Biochemist: The surface this 68-residue minibinder covers is a patch of strands, helices and loops on Leucine-rich repeat-containing protein 71, from Habropoda laboriosa.

The target sequence is MQMYNTVTILKLSDCKINAYGVMQIAEMTKNIGCLEELNLDMNPNAQENYHLLCTPAGSLQYLSLRLCNITDEGVEKIAKELRYQDPPNNPKLIILNLAHNHVTKDGAFHVARMLRTNRRSLRCLVLLGNRICDEGASLILQELRMYP

The starting binder is MKLLAIFYIEDDDDDDDDYLFIFYDEDTGRVDVYLFSPSTGDLRLLATAPSFEEFEENADPIAKARVR

Backbone model:
Amino acid sequence: MQMYNTVTILKLSDCKINAYGVMQIAEMTKNIGCLEELNLDMNPNAQENYHLLCTPAGSLQYLSLRLCNITDEGVEKIAKELRYQDPPNNPKLIILNLAHNHVTKDGAFHVARMLRTNRRSLRCLVLLGNRICDEGASLILQELRMYP
Amino acid sequence: MKLLAIFYIEDDDDDDDDYLFIFYDEDTGRVDVYLFSPSTGDLRLLATAPSFEEFEENADPIAKARVR
């Protein structure tokens, strides 16, 4: 049985992963380089470090963080990693699932600023089941406009 | 309706890249797909699916993979 030669998908849903565990996973994605998809759904105590999975030094293209108790503070950290930087660092993440967290309109603003400048990698952002509301959706649309 | 997801649409032949904004009606299960054009500010309804399952079956390959 050769279970570890080419692992590209890792599912660790509801595994009691804490912030230290996320840091260890982030280091693994930088060193191994073959992991493309990571599911960390239902790990609610790690929001200090989820942003480490979004750095361009890692290999991840698909990250799922459903039901992770992510607040506006956690999403701000993630957004800072994904937005344009000078010099450009070219994040590799294509799909980010943040469904069923606690993102409000304040977090939606950070998302909008990131989307405005991350036009080269992130193609899908899932936000279902947060607390963004119509007001938060309007803030995103308003921020993405090219003119007032 | 609740914002479900945002997709970025790259257009190689056009200076304007667009977004899809996907909304979900938790009472009916209906999914509405809007095209948002940053250059004009227009938000246009493109499609409606009667359920999340039907939306997933008809979505672009990238959307099919991980929208949940």

Structural biologist: The binder's first strand pairs with the target's backbone from R123 to L128. Its sheet covers the target's helix around I140, L141 and L144, while its own helix lies by the target's Y62 and I95. All structures and outcomes here are computed, with no experiments behind them.

Biochemist: Take I to V at position 6, Y to D at 8, V to Y at 67 and R to S at 68. Is the effect enhancing, neutral or detrimental?

Structural biologist: Strongly detrimental, by prediction, with no reliable pose. The binder's I6 and Y8 sit in the pairing strand, against the target's L115 and I140, and R119 and R123, respectively. Shrinking both may undermine that pairing, though four simultaneous edits leave the cause open.

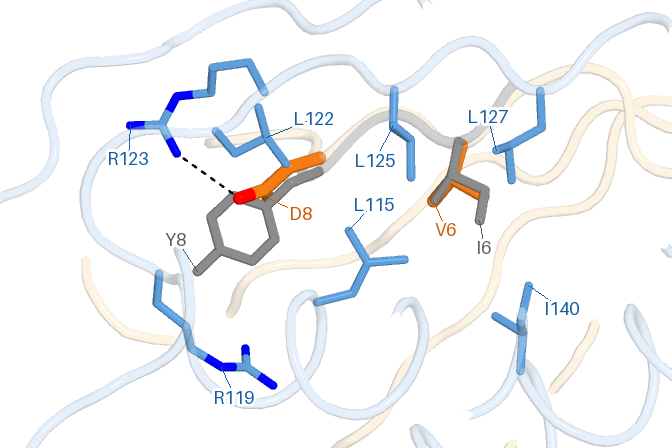
Positions 6 (I to V) and 8 (Y to D) near the target's L115, R119, R123 and I140, with old side chains gray, new ones orange and target residues blue. In every panel, a dashed line is a polar contact in that particular model; a bond that most other predictions lack is treated as absent in the text.

Biochemist: If we introduce D to E at position 17 and E to D at 56, should we expect improvement?

Structural biologist: No, expect a steep decline. The binder's loop residue D17 starts with a salt bridge to the target's R119, while its E56 has no stable contact. Both edits preserve charge, so the contacts hardly explain why no dependable pose emerges.

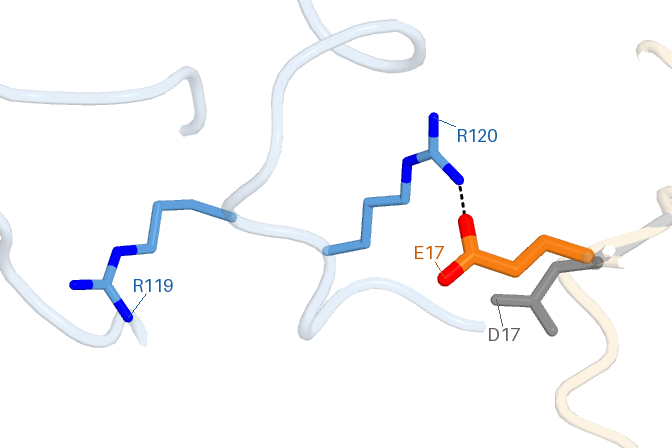
D to E at position 17, beside the target's R119 and R120.

Biochemist: Do F to H at position 36 and S to T at 39 leave affinity intact?

Structural biologist: No, predicted affinity drops sharply, and the binder's placement becomes uncertain. Its F36, in the third strand, rests on the target's L141 and L144, whereas S39 only grazes the target. Polar histidine probably suits those leucines poorly.

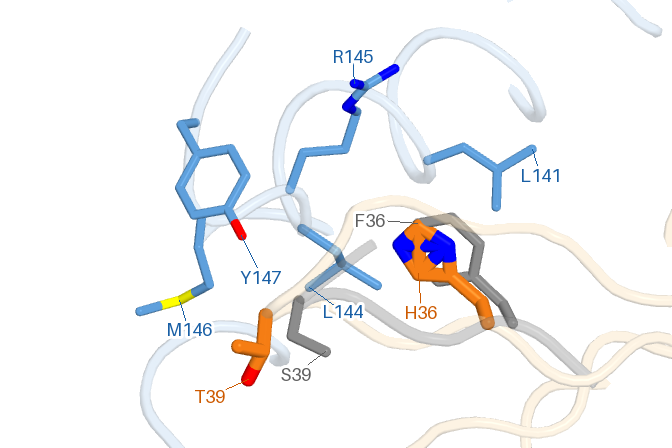
F to H at position 36 and S to T at 39, near the target's L141, L144 and M146.

Biochemist: Is the variant with A to V at position 5, F to W at 36 and L to M at 43 an improvement or a regression?

Structural biologist: A large predicted regression. The original side chains meet the target's V126, L141 and L144. The replacements stay hydrophobic, yet give no credible pose, so perhaps size and shape matter too.

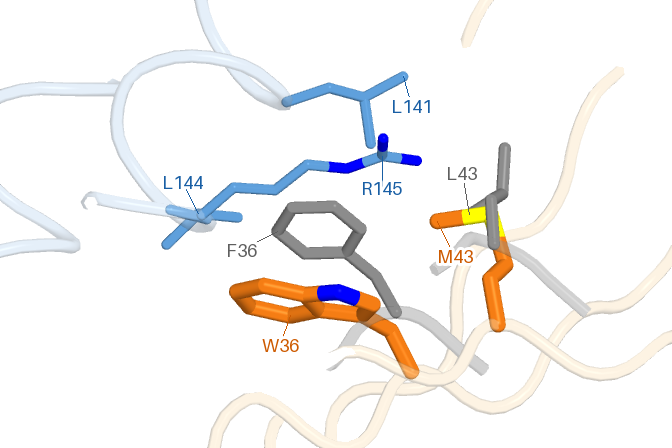
F to W at position 36 and L to M at 43, by the target's L141 and L144.

Biochemist: How would you classify I to V at position 6, F to H at 21 and R to A at 66?

Structural biologist: Very detrimental in the model, again without a settled pose. The binder's F21, in the second strand, spans the target's I140, L141 and L144, and the binder's R66 forms a salt bridge with the target's E37. Weakening either the hydrophobic cover or that charge pair could contribute.

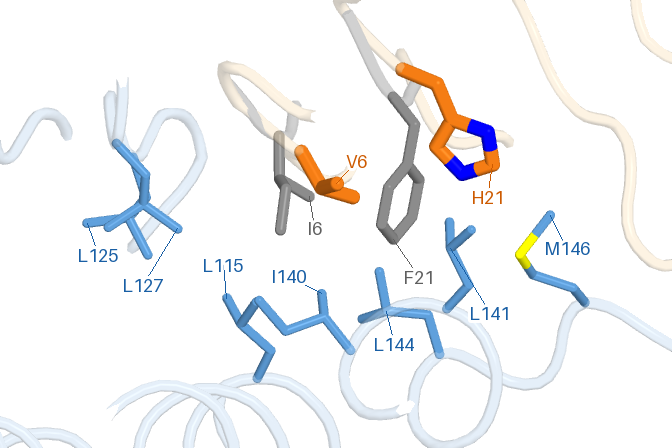
I to V at position 6 and F to H at 21, facing the target's L115, I140, L141 and L144.

Biochemist: Should A to V at position 5, F to R at 7, P to A at 38 and R to V at 66 help?

Structural biologist: No, expect a decline. The binder's A38 keeps proline's backbone hydrogen bond to the target's M146. However, R7 only brushes the target's C124, where phenylalanine packs, and V5 loses the target's V126. The binder's V66 reaches that valine but gives up the bridge to E37. Looser packing along the first strand is one plausible cause.

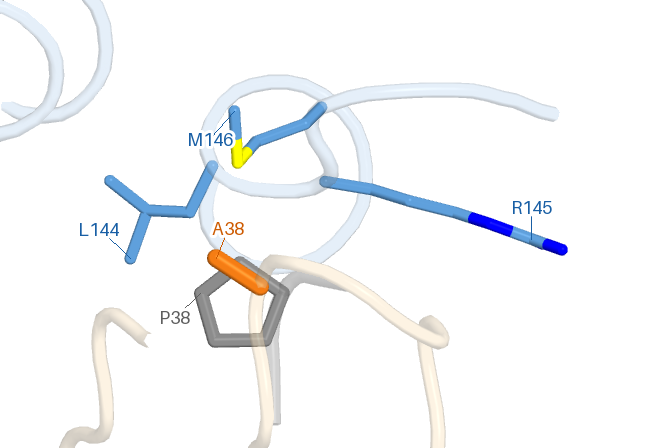
P to A at position 38, next to the target's R145 and M146.

Biochemist: Does affinity survive L to F at position 3, L to I at 4, Y to W at 8 and F to Y at 21?

Structural biologist: No, it is predicted to fall steeply, with no trustworthy pose. Three edits reshape the pairing strand, including the binder's L4 against the target's L128. The fourth brings a hydroxyl to the hydrophobic patch around the target's L141. I cannot separate their effects.

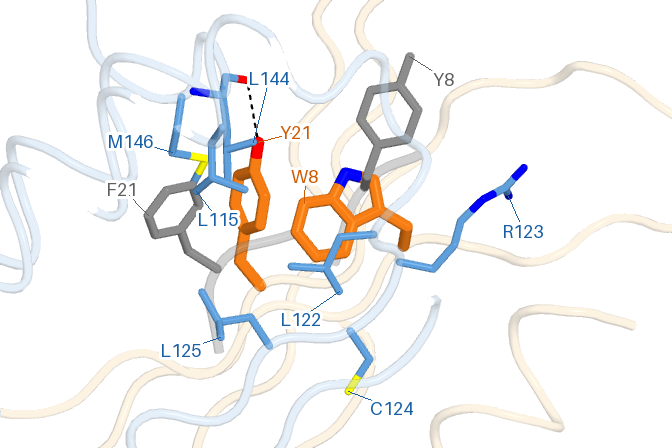
Y to W at position 8 and F to Y at 21, near the target's R123 and L144.

Biochemist: Improvement or regression for S to R at position 39, A to V at 59 and K to R at 64?

Structural biologist: A predicted improvement, so all three carry forward. Two helix positions without steady contacts now engage: the binder's V59 packs against the target's V126, and its R64 bridges to E37 and leans on Y62. R39, like serine, hardly makes contact. The binder's A63 also gains the target's I95 and C124, though A5, Y24 and I62 on the binder lose contacts. I infer a better-seated helix.

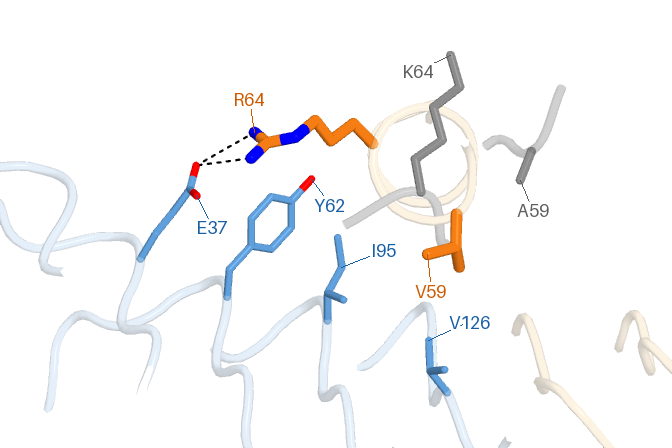
K to R at position 64 and A to V at 59, with the old binder laid onto the new pose, by the target's E37, Y62, I95 and V126.

Biochemist: From there, how do you classify F to W at position 7, T to G at 40 and F to T at 55?

Structural biologist: Highly detrimental by prediction, with no clear pose. In the best design so far, the binder's F7 meets the target's C124, and its F55 covers L128. Tryptophan may crowd the first site, threonine offers the second less hydrophobic surface, and glycine could loosen a loop.

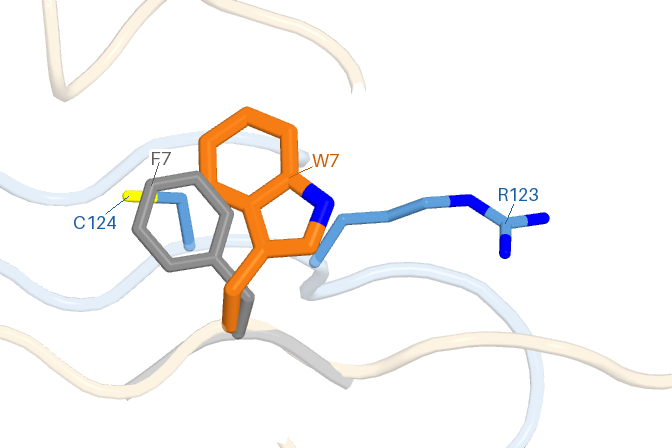
F to W at position 7, beside the target's R123 and C124.

Biochemist: With K to E at position 2, E to P at 10, E to D at 56 and R to V at 66, should the binder improve?

Structural biologist: Yes, improvement is expected, and all four stay. The binder's E2 gains a hydrogen bond to the backbone of the target's G129, and P10 trades a salt bridge with R123 for packing against it. D56 retains glutamate's bridge to the target's R66. The binder's own R66 already lacks steady contacts here, so valine probably costs little. The edits at 56 and 66 also appear in earlier, poorer variants, so their company seems to matter.

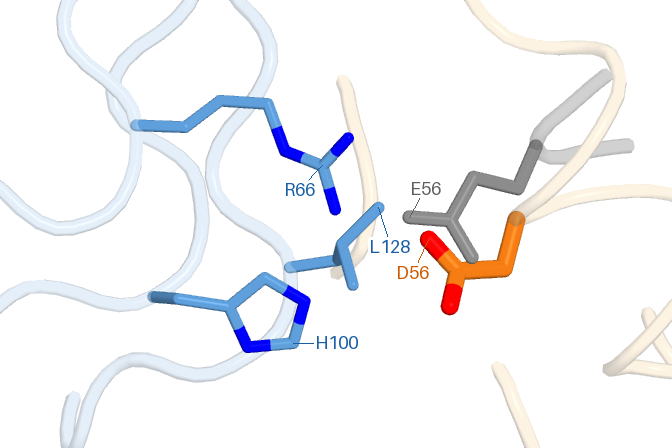
E to D at position 56, near the target's R66, H100 and L128.

Biochemist: Do M to N at position 1, L to I at 4 and F to L at 21 preserve affinity?

Structural biologist: No, modelled affinity drops a long way. The binder's I4 keeps leucine's contacts, but N1 loses a hydrogen bond to the target's D134. L21 reaches only the target's L141, abandoning I140 and L144, and the binder's F23 and L43 lose packing too. Leucine seems unable to replace the broad ring.

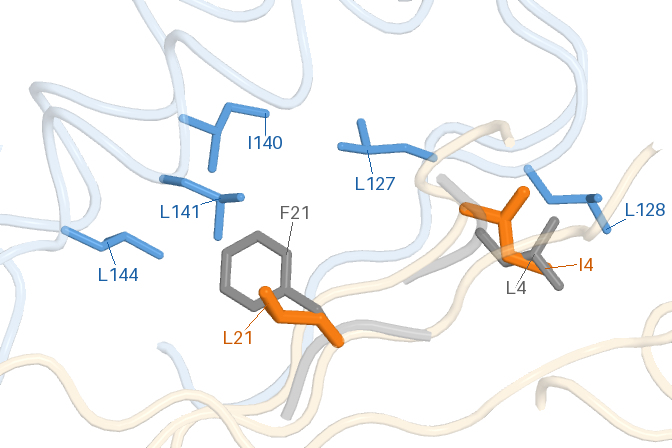
L to I at position 4 and F to L at 21, against the target's L128, I140, L141 and L144.

Biochemist: Are D to P at position 14, F to Y at 36 and L to F at 45 a gain or a regression?

Structural biologist: A predicted gain, making this the best design so far. The binder's P14 picks up the target's R120, and neighbouring D15 reaches M146. Y36 still covers the target's L141 and L144, losing R145 but hydrogen bonding to L141's backbone. Position 45 stays out of steady contact. Proline may steady the acidic loop, but no edit earns sole credit.

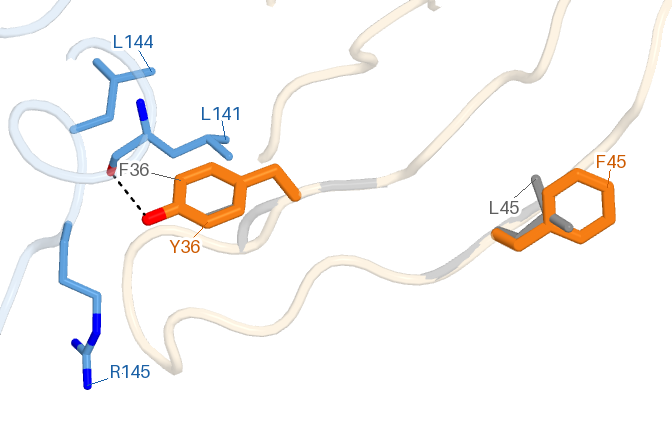
F to Y at position 36 and L to F at 45, with the target's L141, L144 and R145.

Biochemist: Classify I to W at position 6, Y to S at 36, P to R at 38 and L to W at 43.

Structural biologist: Severely detrimental, as modelled. The binder's W6 spreads across the target's L122 to L125 but loses I140, and W43 still meets L141. S36 leaves the target's leucines, while R38 loses the backbone bond to M146 and approaches the target's R120. Lost cover and charge repulsion may outweigh tryptophan's wider reach.

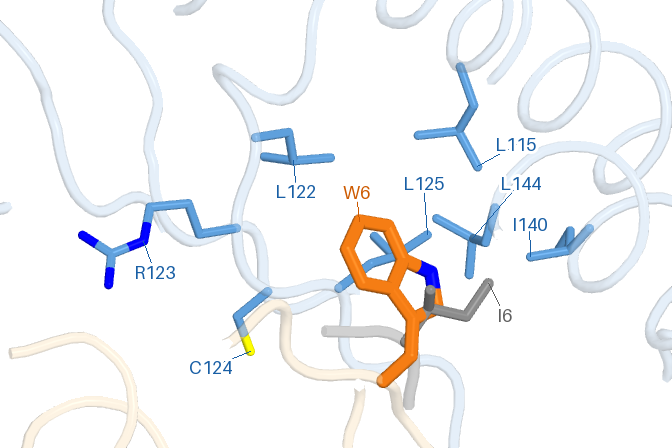
I to W at position 6, among the target's L115, L122, L125, I140 and L144.

Biochemist: Would F to Y at position 7, P to M at 10, D to A at 15 and F to Q at 21 bring improvement?

Structural biologist: No, expect a major decline, with no convincing pose. All four original residues touch the target. I most suspect polar glutamine against the target's I140, L141 and L144, although the other edits could disturb packing on C124, R123 and M146.

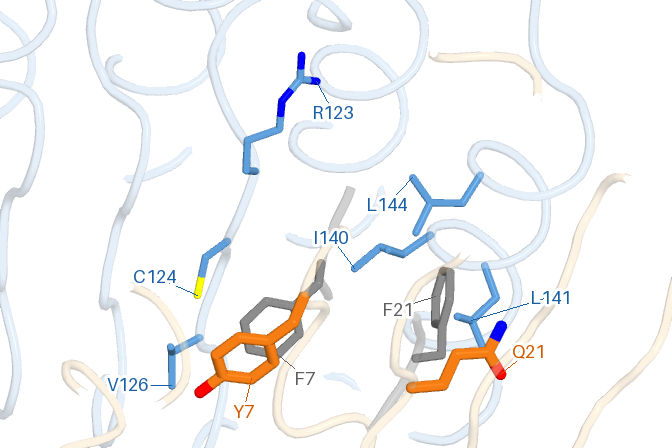
F to Y at position 7 and F to Q at 21, near the target's C124, I140, L141 and L144.

Biochemist: Is affinity intact after F to I at position 21 and A to Y at 63?

Structural biologist: No, computed affinity falls markedly. Like leucine, isoleucine at 21 reaches only the target's L141. In the binder's helix, Y63 keeps the target's I95 but loses C124, and D60 loses its hydrogen bond to N97. One replacement may be too small and the other too bulky.

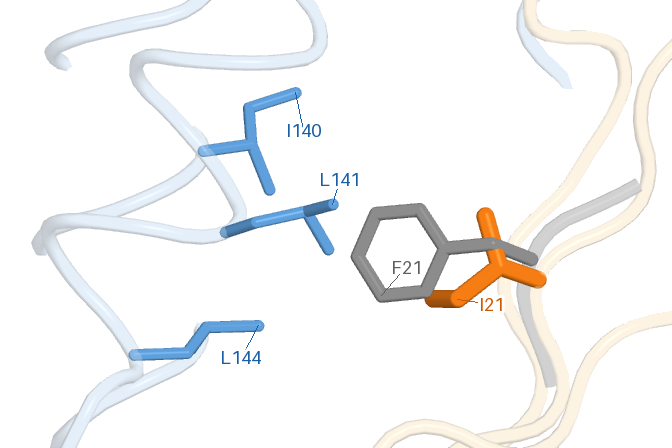
F to I at position 21, opposite the target's I140, L141 and L144.

Biochemist: Do Y to F at position 36 and P to S at 50 make an improvement or a regression?

Structural biologist: An improvement in the prediction, and both are kept. The binder's F36 gives up the hydrogen bond, retains the target's L141 and L144, and regains R145. Position 50 has no stable contact either way, and the binder's I6 and Y19 lose the target's L115. The contacts don't clearly explain the gain, but the hydroxyl appears dispensable.

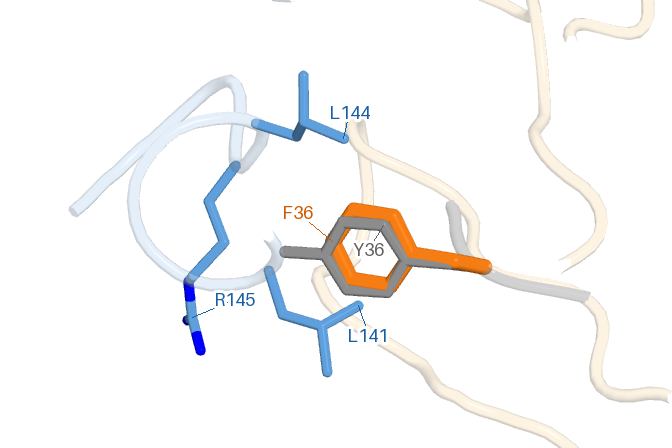
Y to F at position 36, by the target's L141, L144 and R145.

Biochemist: How do you classify L to I at position 4, F to E at 7, and F to L at both 52 and 55?

Structural biologist: Detrimental, by prediction. The binder's I4 and E7 keep their predecessors' contacts, and those with the target's L115 return. But neither new leucine holds the target's L128 as the rings do, and the binder's D56 loses its salt bridge. The helix probably sits less securely.

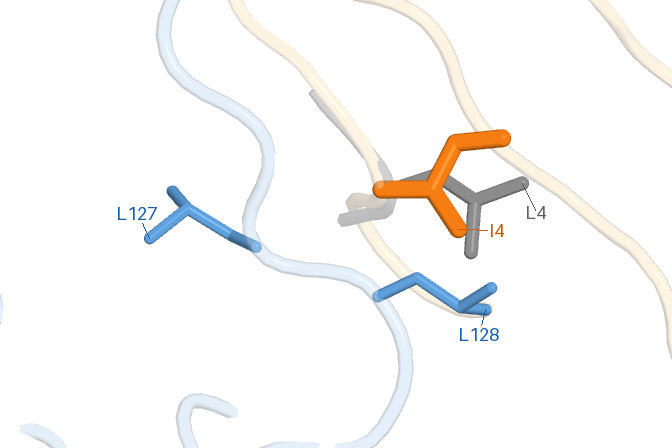
L to I at position 4, alongside the target's L127 and L128.

Biochemist: Which design comes out best overall?

Structural biologist: The variant that restores F36 and adds S50. Its interface is confidently modelled, and it is predicted to be far better than the start.

Its sequence is MELLAIFYIPDDDPDDDDYLFIFYDEDTGRVDVYLFSPRTGDLRFLATASSFEEFDENVDPIARAVVR

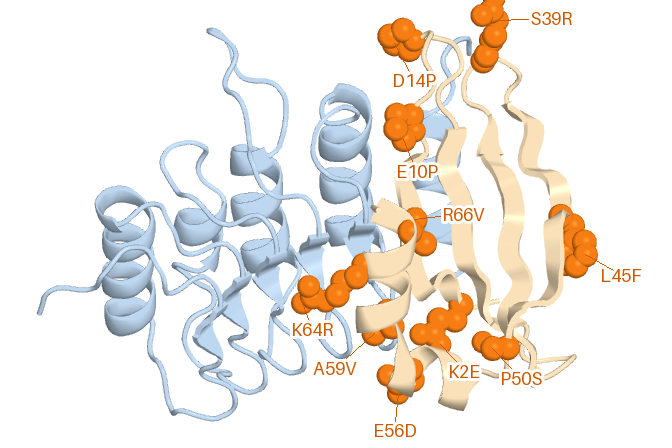
The whole final complex, with the target pale blue, the binder pale orange and side chains that differ from the start as orange spheres.

Biochemist: What does this target want from a binder?

Structural biologist: The predictions favor a strand paired with the target's R123 to L128, carrying L4, I6, F7 and Y8. Over the target's I140, L141 and L144, they favor phenylalanine at binder position 21 and phenylalanine or tyrosine at 36, supported by L43.

In the binder's helix, they favor rings at 52 and 55 against the target's L128, compact V59 and A63 against V126 and I95, an acid at 56 for the target's R66, and arginine at 64 for E37. The binder's P10 and P14 pack against target arginines, and its backbone at 38 bonds to M146.

They argue against replacing F21, putting small or strongly polar residues over the hydrophobic patch, adding tryptophan to the pairing strand, or placing positive charge near the target's R120. Because every variant combines edits, these preferences remain inferences.